Reading a Nanobody Interface on a Basic, Aromatic Protein Surface

A protein surface that mixes positive charge with exposed aromatic rings poses a double problem. Its arginines and lysines call for acidic partners, while its rings call for nonpolar cover, and a binder must supply both without burying a charge that has no partner. Edge strands add a third demand, because their backbone groups also seek hydrogen bonds. The target here, UPF0235 protein CMH53_03495 from a Myxococcales bacterium, presents such a surface, and the binder is a nanobody. Every structure and every verdict on binding below is calculated; none is measured.

Target sequence: MDLNDQWACVRPSAEGVVVSIRLQPNARRSGVKGFWQQSIRIAVGAPPIEGRANTALLSWLSTQLDVPKNEIRWVRGQHSRDKRLWLPISQRVFIERIRSLLGS
Starting nanobody: EVQLVESGGGLVQTGGSLRLSCTASGSDFRFYNMGWYRQVPGTQYELVAGILFDGEIIYEDSVKGRFTISRDNAKNTLYLQMNSLKPEDTGMYYCAGNLFNSLRLSWGQGTQVTVSS

The predicted pose of the binder on its target:
Amino acid sequence: MDLNDQWACVRPSAEGVVVSIRLQPNARRSGVKGFWQQSIRIAVGAPPIEGRANTALLSWLSTQLDVPKNEIRWVRGQHSRDKRLWLPISQRVFIERIRSLLGS
Amino acid sequence: EVQLVESGGGLVQTGGSLRLSCTASGSDFRFYNMGWYRQVPGTQYELVAGILFDGEIIYEDSVKGRFTISRDNAKNTLYLQMNSLKPEDTGMYYCAGNLFNSLRLSWGQGTQVTVSS
Repeated sequence: MDLNDQWACVRPSAEGVVVSIRLQPNARRSGVKGFWQQSIRIAVGAPPIEGRANTALLSWLSTQLDVPKNEIRWVRGQHSRDKRLWLPISQRVFIERIRSLLGS
Repeated sequence: EVQLVESGGGLVQTGGSLRLSCTASGSDFRFYNMGWYRQVPGTQYELVAGILFDGEIIYEDSVKGRFTISRDNAKNTLYLQMNSLKPEDTGMYYCAGNLFNSLRLSWGQGTQVTVSS
């Protein structure tokens, strides 16, 4: 309802960003699928075993955002499809990459 | 913008059933993630069920097995079949949705569901 919440899924925090992600495992291709519930929908190709899907998500983010995988931190949701992660990049850079990945 | 109109609410006894409908207009419904939300007076809105434009279905734990969300894209209509209703299911039920690549959520005006003992 409120347009000012457009990027609430990406919040500056601790010299990086906290991002809200809805993970879709077992996809044919990894990628950004859009938005749901103020979360970024991200699909990964890994099977629906949570540990493998989590690993695939971190690897994909690391590659797409040029961030070392070991610098990405779990905030919550390690055992849920609804994830919050911290990444050491600016909000602006994160948003630019997500828009590009949505197929601008 | 998409316009959403709910119907099908009413008064029903515990253990009963209701079917809610939500008709969409003004936009291409096929590309919308859709959801049913409810609010009990004095509480926050909570998601009851979602059905995403690509087929993913999501249920709140307390309704799993009792409620079924579905959509008919040819009729621009979202449905919620509510079975085995309990007094705690009482509330105002809202249809809401977002174009898949937008964070902007559009809301209907709601339909009242009241479950009596």

Residues are numbered sequentially along each chain, not by an antibody scheme. In the starting model, the binder's Asp54 and Glu56 form salt bridges with target Lys33, Arg41 and Arg22. Binder Leu47, Leu52 and Ile58 cover target Trp36. The third loop runs beside target Phe35, where binder Asn98 bonds to the backbone. This design is the first incumbent.

1. The first mutant combines p.Phe100Leu and p.Leu103Pro, both in the third loop. Phe100 shares a backbone-to-backbone hydrogen bond with target Phe35; Leu103 lies against target Trp7, Phe35 and Gln38, and its backbone bonds to Gln38. It seems that this pair, when placed in the incumbent, is predicted to be strongly unfavorable to binding. The starting design remains the incumbent. The model cannot place the mutant reliably, so no new contacts can be read. Proline's ring restricts the backbone, which may disturb the loop.

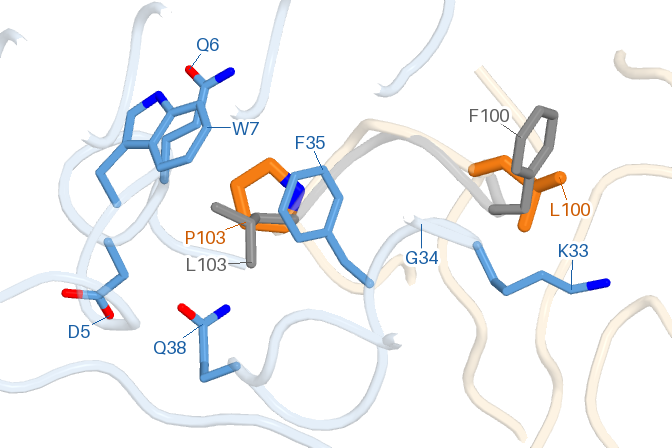
Close-up of p.Leu103Pro and p.Phe100Leu laid onto the earlier pose, with old side chains gray, new ones orange, and target residues, including Trp7, Phe35 and Gln38, blue. These views use one predicted model apiece and draw its polar contacts as dashes; the text counts only contacts that most of the models share.

2. The next mutant carries p.Ile58Glu and p.Leu103Glu. Ile58, in the second loop, rests on target Arg22 and Trp36; Leu103 has the contacts just described. Basically, the pair pushes predicted binding upward, and this mutant becomes the incumbent. Glu58 now forms a salt bridge with target Arg22 and a hydrogen bond with Trp36. The Glu103 side chain bonds to the backbone of target Ala8 and Cys9 while still touching Trp7 and Phe35. An acid facing Arg22 probably helps, though the two mutations are not separated.

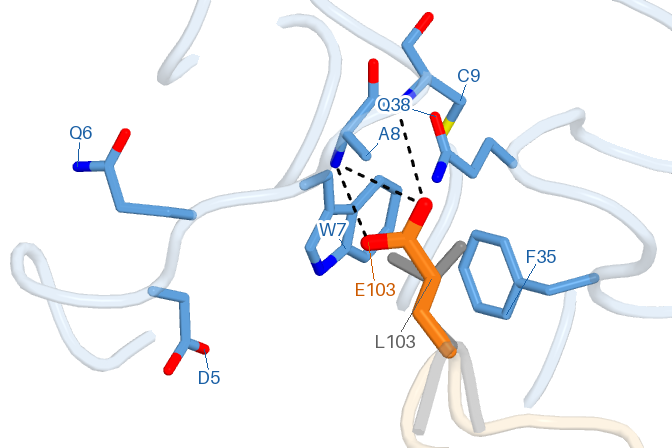
Close-up of p.Leu103Glu near target Trp7, Ala8, Cys9 and Phe35.

3. Here p.Asp54Gly joins p.Glu103Lys. Asp54, in the second loop, pairs with target Lys33 and Arg41; Glu103 holds the backbone of target Ala8 and Cys9. The double mutant shows much poorer predicted binding, and the incumbent stands. Its position on the target is too uncertain to interpret. Glycine has no charge to offer the two basic residues, a plausible cause, but the lysine may contribute too.

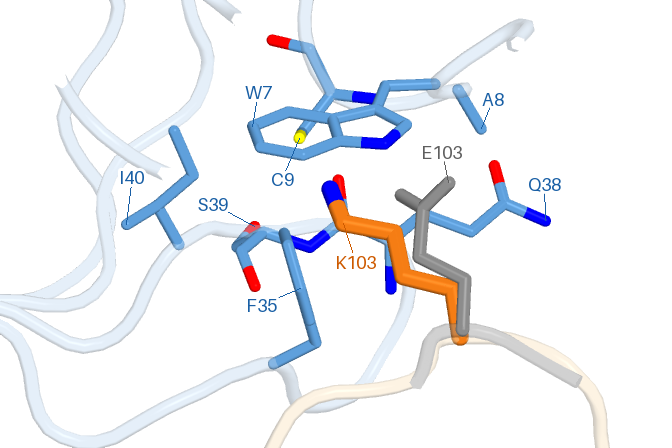
Close-up of p.Glu103Lys laid onto the earlier pose, near target Trp7, Ala8, Cys9 and Phe35.

4. Three mutations come together: p.Asn33Arg, p.Gly50Ala and p.Leu52Ile. The Asn33 side chain bonds to the backbone of target Phe35 and touches Trp36; Gly50 only grazes Trp36; Leu52 covers Trp36 and Arg41. It seems that the trio, when placed in the incumbent, is predicted to be strongly unfavorable to binding, and it is set aside. No dependable arrangement emerges from the model. Arg33 would bring positive charge to an already basic surface, which may be part of the problem.

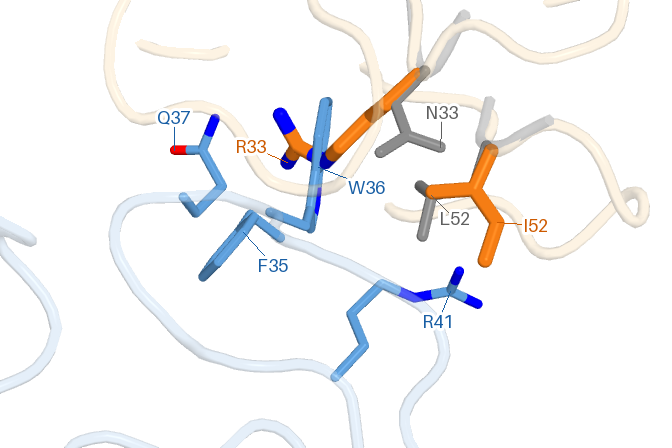
Close-up of p.Leu52Ile and p.Asn33Arg laid onto the earlier pose, near target Phe35, Trp36 and Arg41.

5. This mutant has p.Leu52Val, p.Glu58Asp and p.Phe100Tyr. Leu52 covers target Trp36 and Arg41, Glu58 engages Arg22 and Trp36, and Phe100 meets Phe35 through its backbone. Basically, the combination pushes predicted binding sharply downward, leaving the incumbent in place. The new contacts cannot be assigned with any assurance. Valine and aspartate are both shorter than the residues they replace, so each may fall short of its partners.

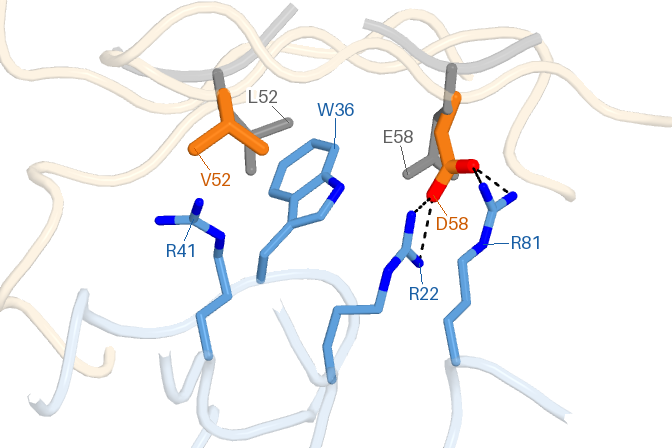
Close-up of p.Glu58Asp and p.Leu52Val near target Arg22, Trp36, Arg41 and Arg81.

6. The mutations are p.Leu52Trp, p.Asp54Thr and p.Ser102Thr. Leu52 and Asp54 keep the roles given above, against target Trp36 and Arg41 and against Lys33 and Arg41; Ser102 makes only slight contact with Phe35. The triple mutant shows much poorer predicted binding, and the incumbent is retained. The modelled complex is not settled enough to list contacts. Threonine is polar but uncharged, so a lost charge pairing is a reasonable suspicion.

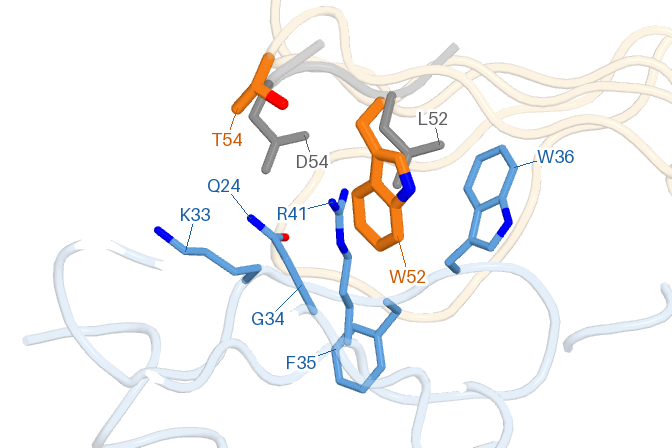
Close-up of p.Leu52Trp and p.Asp54Thr near target Lys33, Trp36 and Arg41.

7. Now p.Gly35Asp is paired with p.Leu52Asn. Gly35, in the first loop, lightly meets target Trp36, while Leu52 covers Trp36 and Arg41. It seems that these two, when placed in the incumbent, are predicted to be strongly unfavorable to binding; the incumbent does not change. The model commits to no clear pose. Asparagine is more polar than leucine and probably gives the Trp36 ring weaker nonpolar cover.

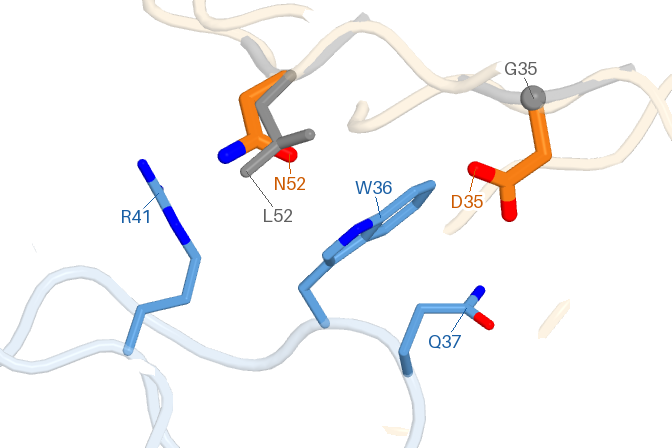
Close-up of p.Leu52Asn and p.Gly35Asp laid onto the earlier pose, near target Trp36, Gln37 and Arg41.

8. Two third-loop mutations follow, p.Phe100Ile and p.Glu103Leu. Phe100 bonds to target Phe35 backbone to backbone; Glu103 reaches the backbone of target Ala8 and Cys9 and touches Trp7 and Phe35. Basically, the pair pushes predicted binding sharply downward, so the incumbent is kept. The mutant's contacts are left unresolved, and the earlier ones do not explain the size of the drop.

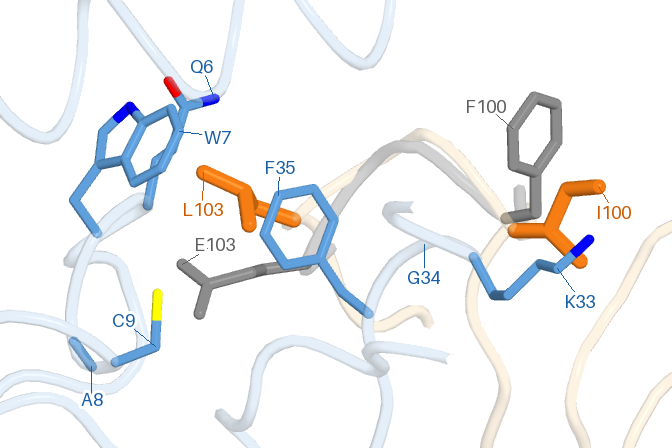
Close-up of p.Glu103Leu and p.Phe100Ile near target Trp7, Ala8, Cys9 and Phe35.

9. This mutant brings p.Leu52Phe, p.Glu58Leu and p.Glu103Pro. In the incumbent, Leu52 lies on target Trp36 and Arg41, Glu58 pairs with Arg22, and Glu103 bonds to the backbone of Ala8 and Cys9. The triple mutant shows much poorer predicted binding and is not carried forward. Its docking is ambiguous. Leu58 cannot form a salt bridge with Arg22, a likely but unisolated cost.

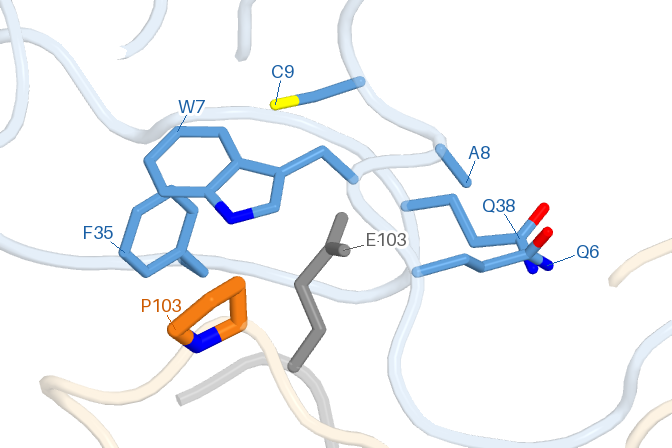
Close-up of p.Glu103Pro near target Trp7, Ala8, Cys9 and Phe35.

10. Next come p.Gly35Arg and p.Glu103Gly. Gly35 lightly meets target Trp36, and Glu103 contacts Trp7, Ala8, Cys9 and Phe35. It seems that the two, when placed in the incumbent, are predicted to be strongly unfavorable to binding, and the incumbent holds. The interface is not defined well enough to describe. Arginine adds considerable bulk where glycine has no side chain, which may crowd the contact with Trp36.

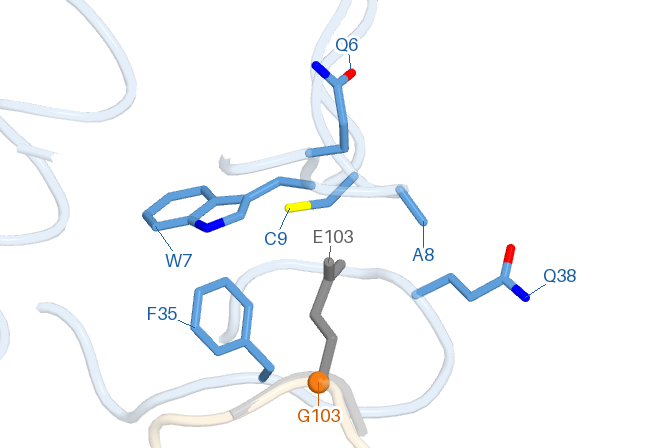
Close-up of p.Glu103Gly laid onto the earlier pose, near target Trp7, Ala8, Cys9 and Phe35.

11. Here p.Glu58Ile restores the starting residue, alongside p.Glu103Met. Glu58 has its salt bridge with target Arg22 and hydrogen bond with Trp36; Glu103 has its bonds to the backbone of Ala8 and Cys9. Basically, the pair pushes predicted binding sharply downward, and the incumbent survives. This time the contacts are readable: Ile58 rests on Arg22 and Trp36, Met103 touches Gln6 and Phe35, and binder Trp107 gains contact with Leu3. Nonpolar contact probably does not repay the polar bonds lost, at 58 especially.

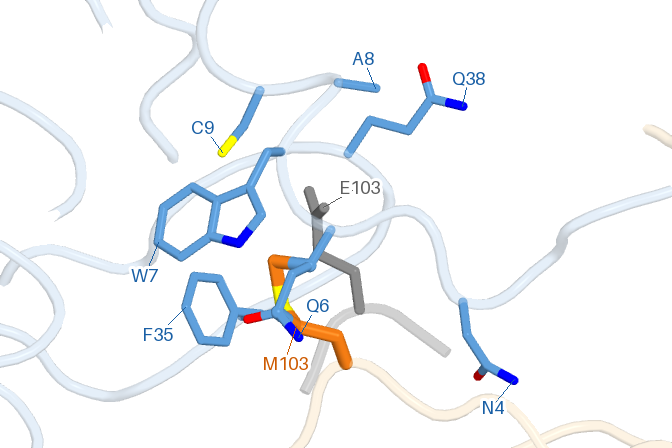
Close-up of p.Glu103Met near target Gln6, Trp7, Ala8, Cys9 and Phe35.

12. The mutations are p.Gly50Ala, p.Phe53Ile and p.Glu103Lys. Gly50 grazes target Trp36, Phe53 grazes Lys33 and Arg41, and Glu103 bonds to the backbone of Ala8 and Cys9. The triple mutant shows much poorer predicted binding, and the incumbent stays. No firm geometry is available for the new side chains. The contacts do not show which mutation matters most.

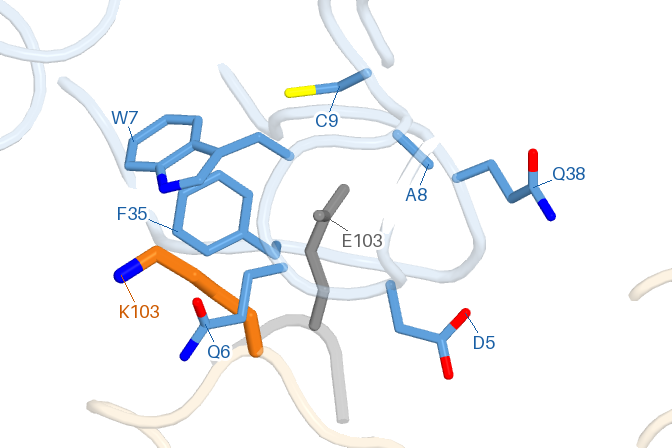
Close-up of p.Glu103Lys near target Gln6, Trp7, Ala8, Cys9 and Phe35.

13. This mutant pairs p.Leu52Ile with p.Ser102Phe. Leu52 covers target Trp36 and Arg41; Ser102 makes slight contact with Phe35. It seems that the pair, when placed in the incumbent, is predicted to be unfavorable to binding, though less severely than many others, and the incumbent remains. Ile52 keeps both contacts, and Phe102 still only brushes Phe35. Elsewhere, Glu103 gains contact with Gln6, Glu56 loses its salt bridge with Arg41, and Leu47 leaves Trp36. That lost nonpolar cover may account for some of the decline.

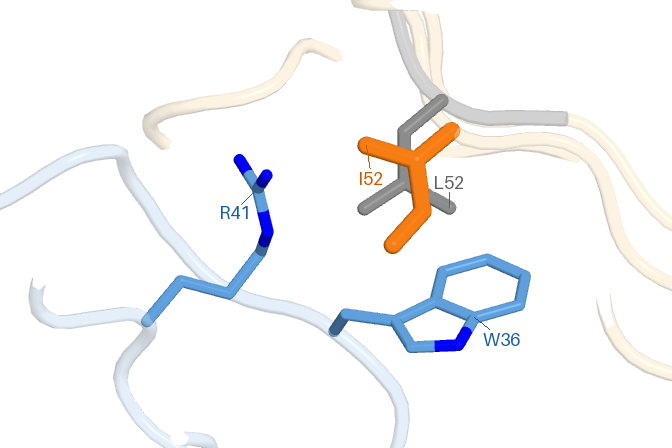
Close-up of p.Leu52Ile near target Trp36 and Arg41.

14. Two acids give way to aromatics in p.Asp54Tyr and p.Glu103Tyr. Asp54 pairs with target Lys33 and Arg41; Glu103 bonds to the backbone of Ala8 and Cys9. Basically, the double mutant pushes predicted binding sharply downward and leaves the incumbent untouched. How it would sit on the target is unclear. Tyrosine at 54 lacks the negative charge that the two basic residues had been facing, a probable factor.

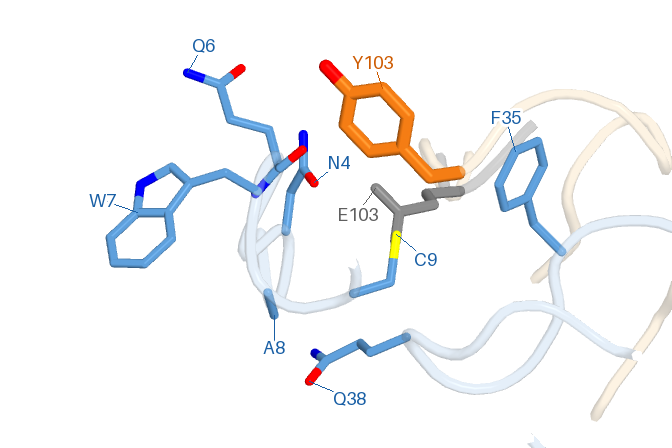
Close-up of p.Glu103Tyr near target Gln6, Trp7, Ala8, Cys9 and Phe35.

15. This mutant joins p.Phe53Tyr, p.Glu56Tyr and p.Glu103Ile. Phe53 grazes target Lys33 and Arg41, Glu56 forms salt bridges with Arg22 and Arg41, and Glu103 bonds to the backbone of Ala8 and Cys9. The triple mutant shows much better predicted binding and becomes the incumbent. Tyr53 touches little more than before, while Tyr56 exchanges the salt bridges for contact with Gln24. The backbone of Ile103 bonds to Gln6 and Gln38, and its side chain meets Gln6, Cys9, Phe35 and Gln38; the backbone of Asn101 also bonds to Gln6. The added backbone bonding probably helps, but no single mutation can claim the gain.

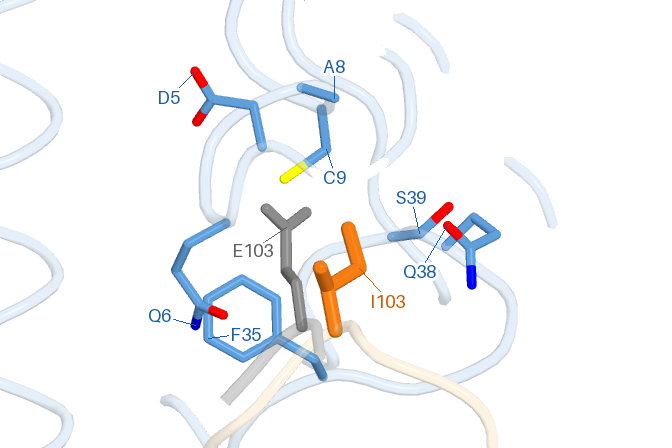
Close-up of p.Glu103Ile near target Gln6, Cys9, Phe35 and Gln38.

16. The mutations are p.Asn33Ser, p.Met34Leu and p.Tyr56Ser. Asn33 bonds to the backbone of target Phe35 and touches Trp36, Met34 grazes Trp36, and Tyr56 lies on Gln24. It seems that the trio, when placed in the incumbent, is predicted to be strongly unfavorable to binding, and the incumbent is kept. Ser33 still touches Trp36 but loses the bond to Phe35; Leu34 grazes Trp36 as before; Ser56 has only slight contact with Gln24 and Arg41. Asn101 and Ile103 both lose their backbone bonds to Gln6. The smaller serines probably hold the surface less well.

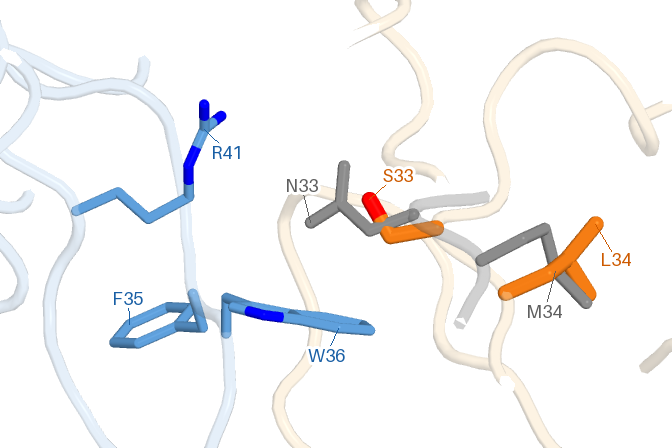
Close-up of p.Asn33Ser and p.Met34Leu near target Phe35, Trp36 and Arg41.

The overall best is therefore the mutant of paragraph 15, predicted to bind far better than the starting design. It differs from the start by p.Phe53Tyr, p.Glu56Tyr, p.Ile58Glu and p.Leu103Ile.

Best design: EVQLVESGGGLVQTGGSLRLSCTASGSDFRFYNMGWYRQVPGTQYELVAGILYDGYIEYEDSVKGRFTISRDNAKNTLYLQMNSLKPEDTGMYYCAGNLFNSIRLSWGQGTQVTVSS

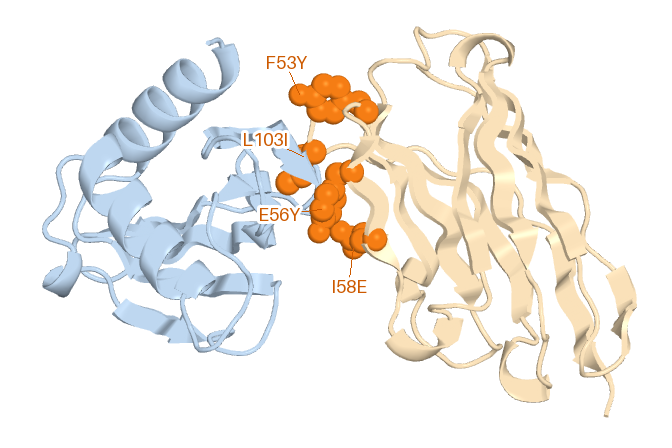
The whole final complex, with the target pale blue, the binder pale orange, and the side chains that differ from the start shown as orange spheres.

What does this target want from a binder? The predictions favor acids in the second loop facing the basic patch: Asp54 toward target Arg41, and Glu58 toward Arg22 and Arg81. Gly, Thr and Tyr at 54, and Asp, Leu and Ile at 58, all appear in poorer mutants, though always with other mutations. Acid is not needed everywhere, since Tyr56, lying on Gln24, belongs to the best design.

Target Trp36 favors nonpolar cover from Leu47 and Leu52. No replacement tried at 52 accompanies a gain, whether smaller, larger or more polar. Beside it, Gly35 is best left small, and Asn33 is worth keeping for its bond to the Phe35 backbone. Asn98 makes a similar bond but is never varied.

In the third loop, the predictions favor Ile103, with backbone bonds to Gln6 and Gln38 and a nonpolar side chain near Phe35. Glu103 serves in an earlier incumbent, whereas Pro, Gly, Lys, Tyr and Met appear only in poorer mutants. Leu103 fares poorly beside p.Phe100Ile, so being nonpolar is not enough to guarantee success. Phe100 also seems best kept, for reasons its backbone contact does not reveal. Because these mutations come in groups, each preference is a lead to test singly, not a settled rule.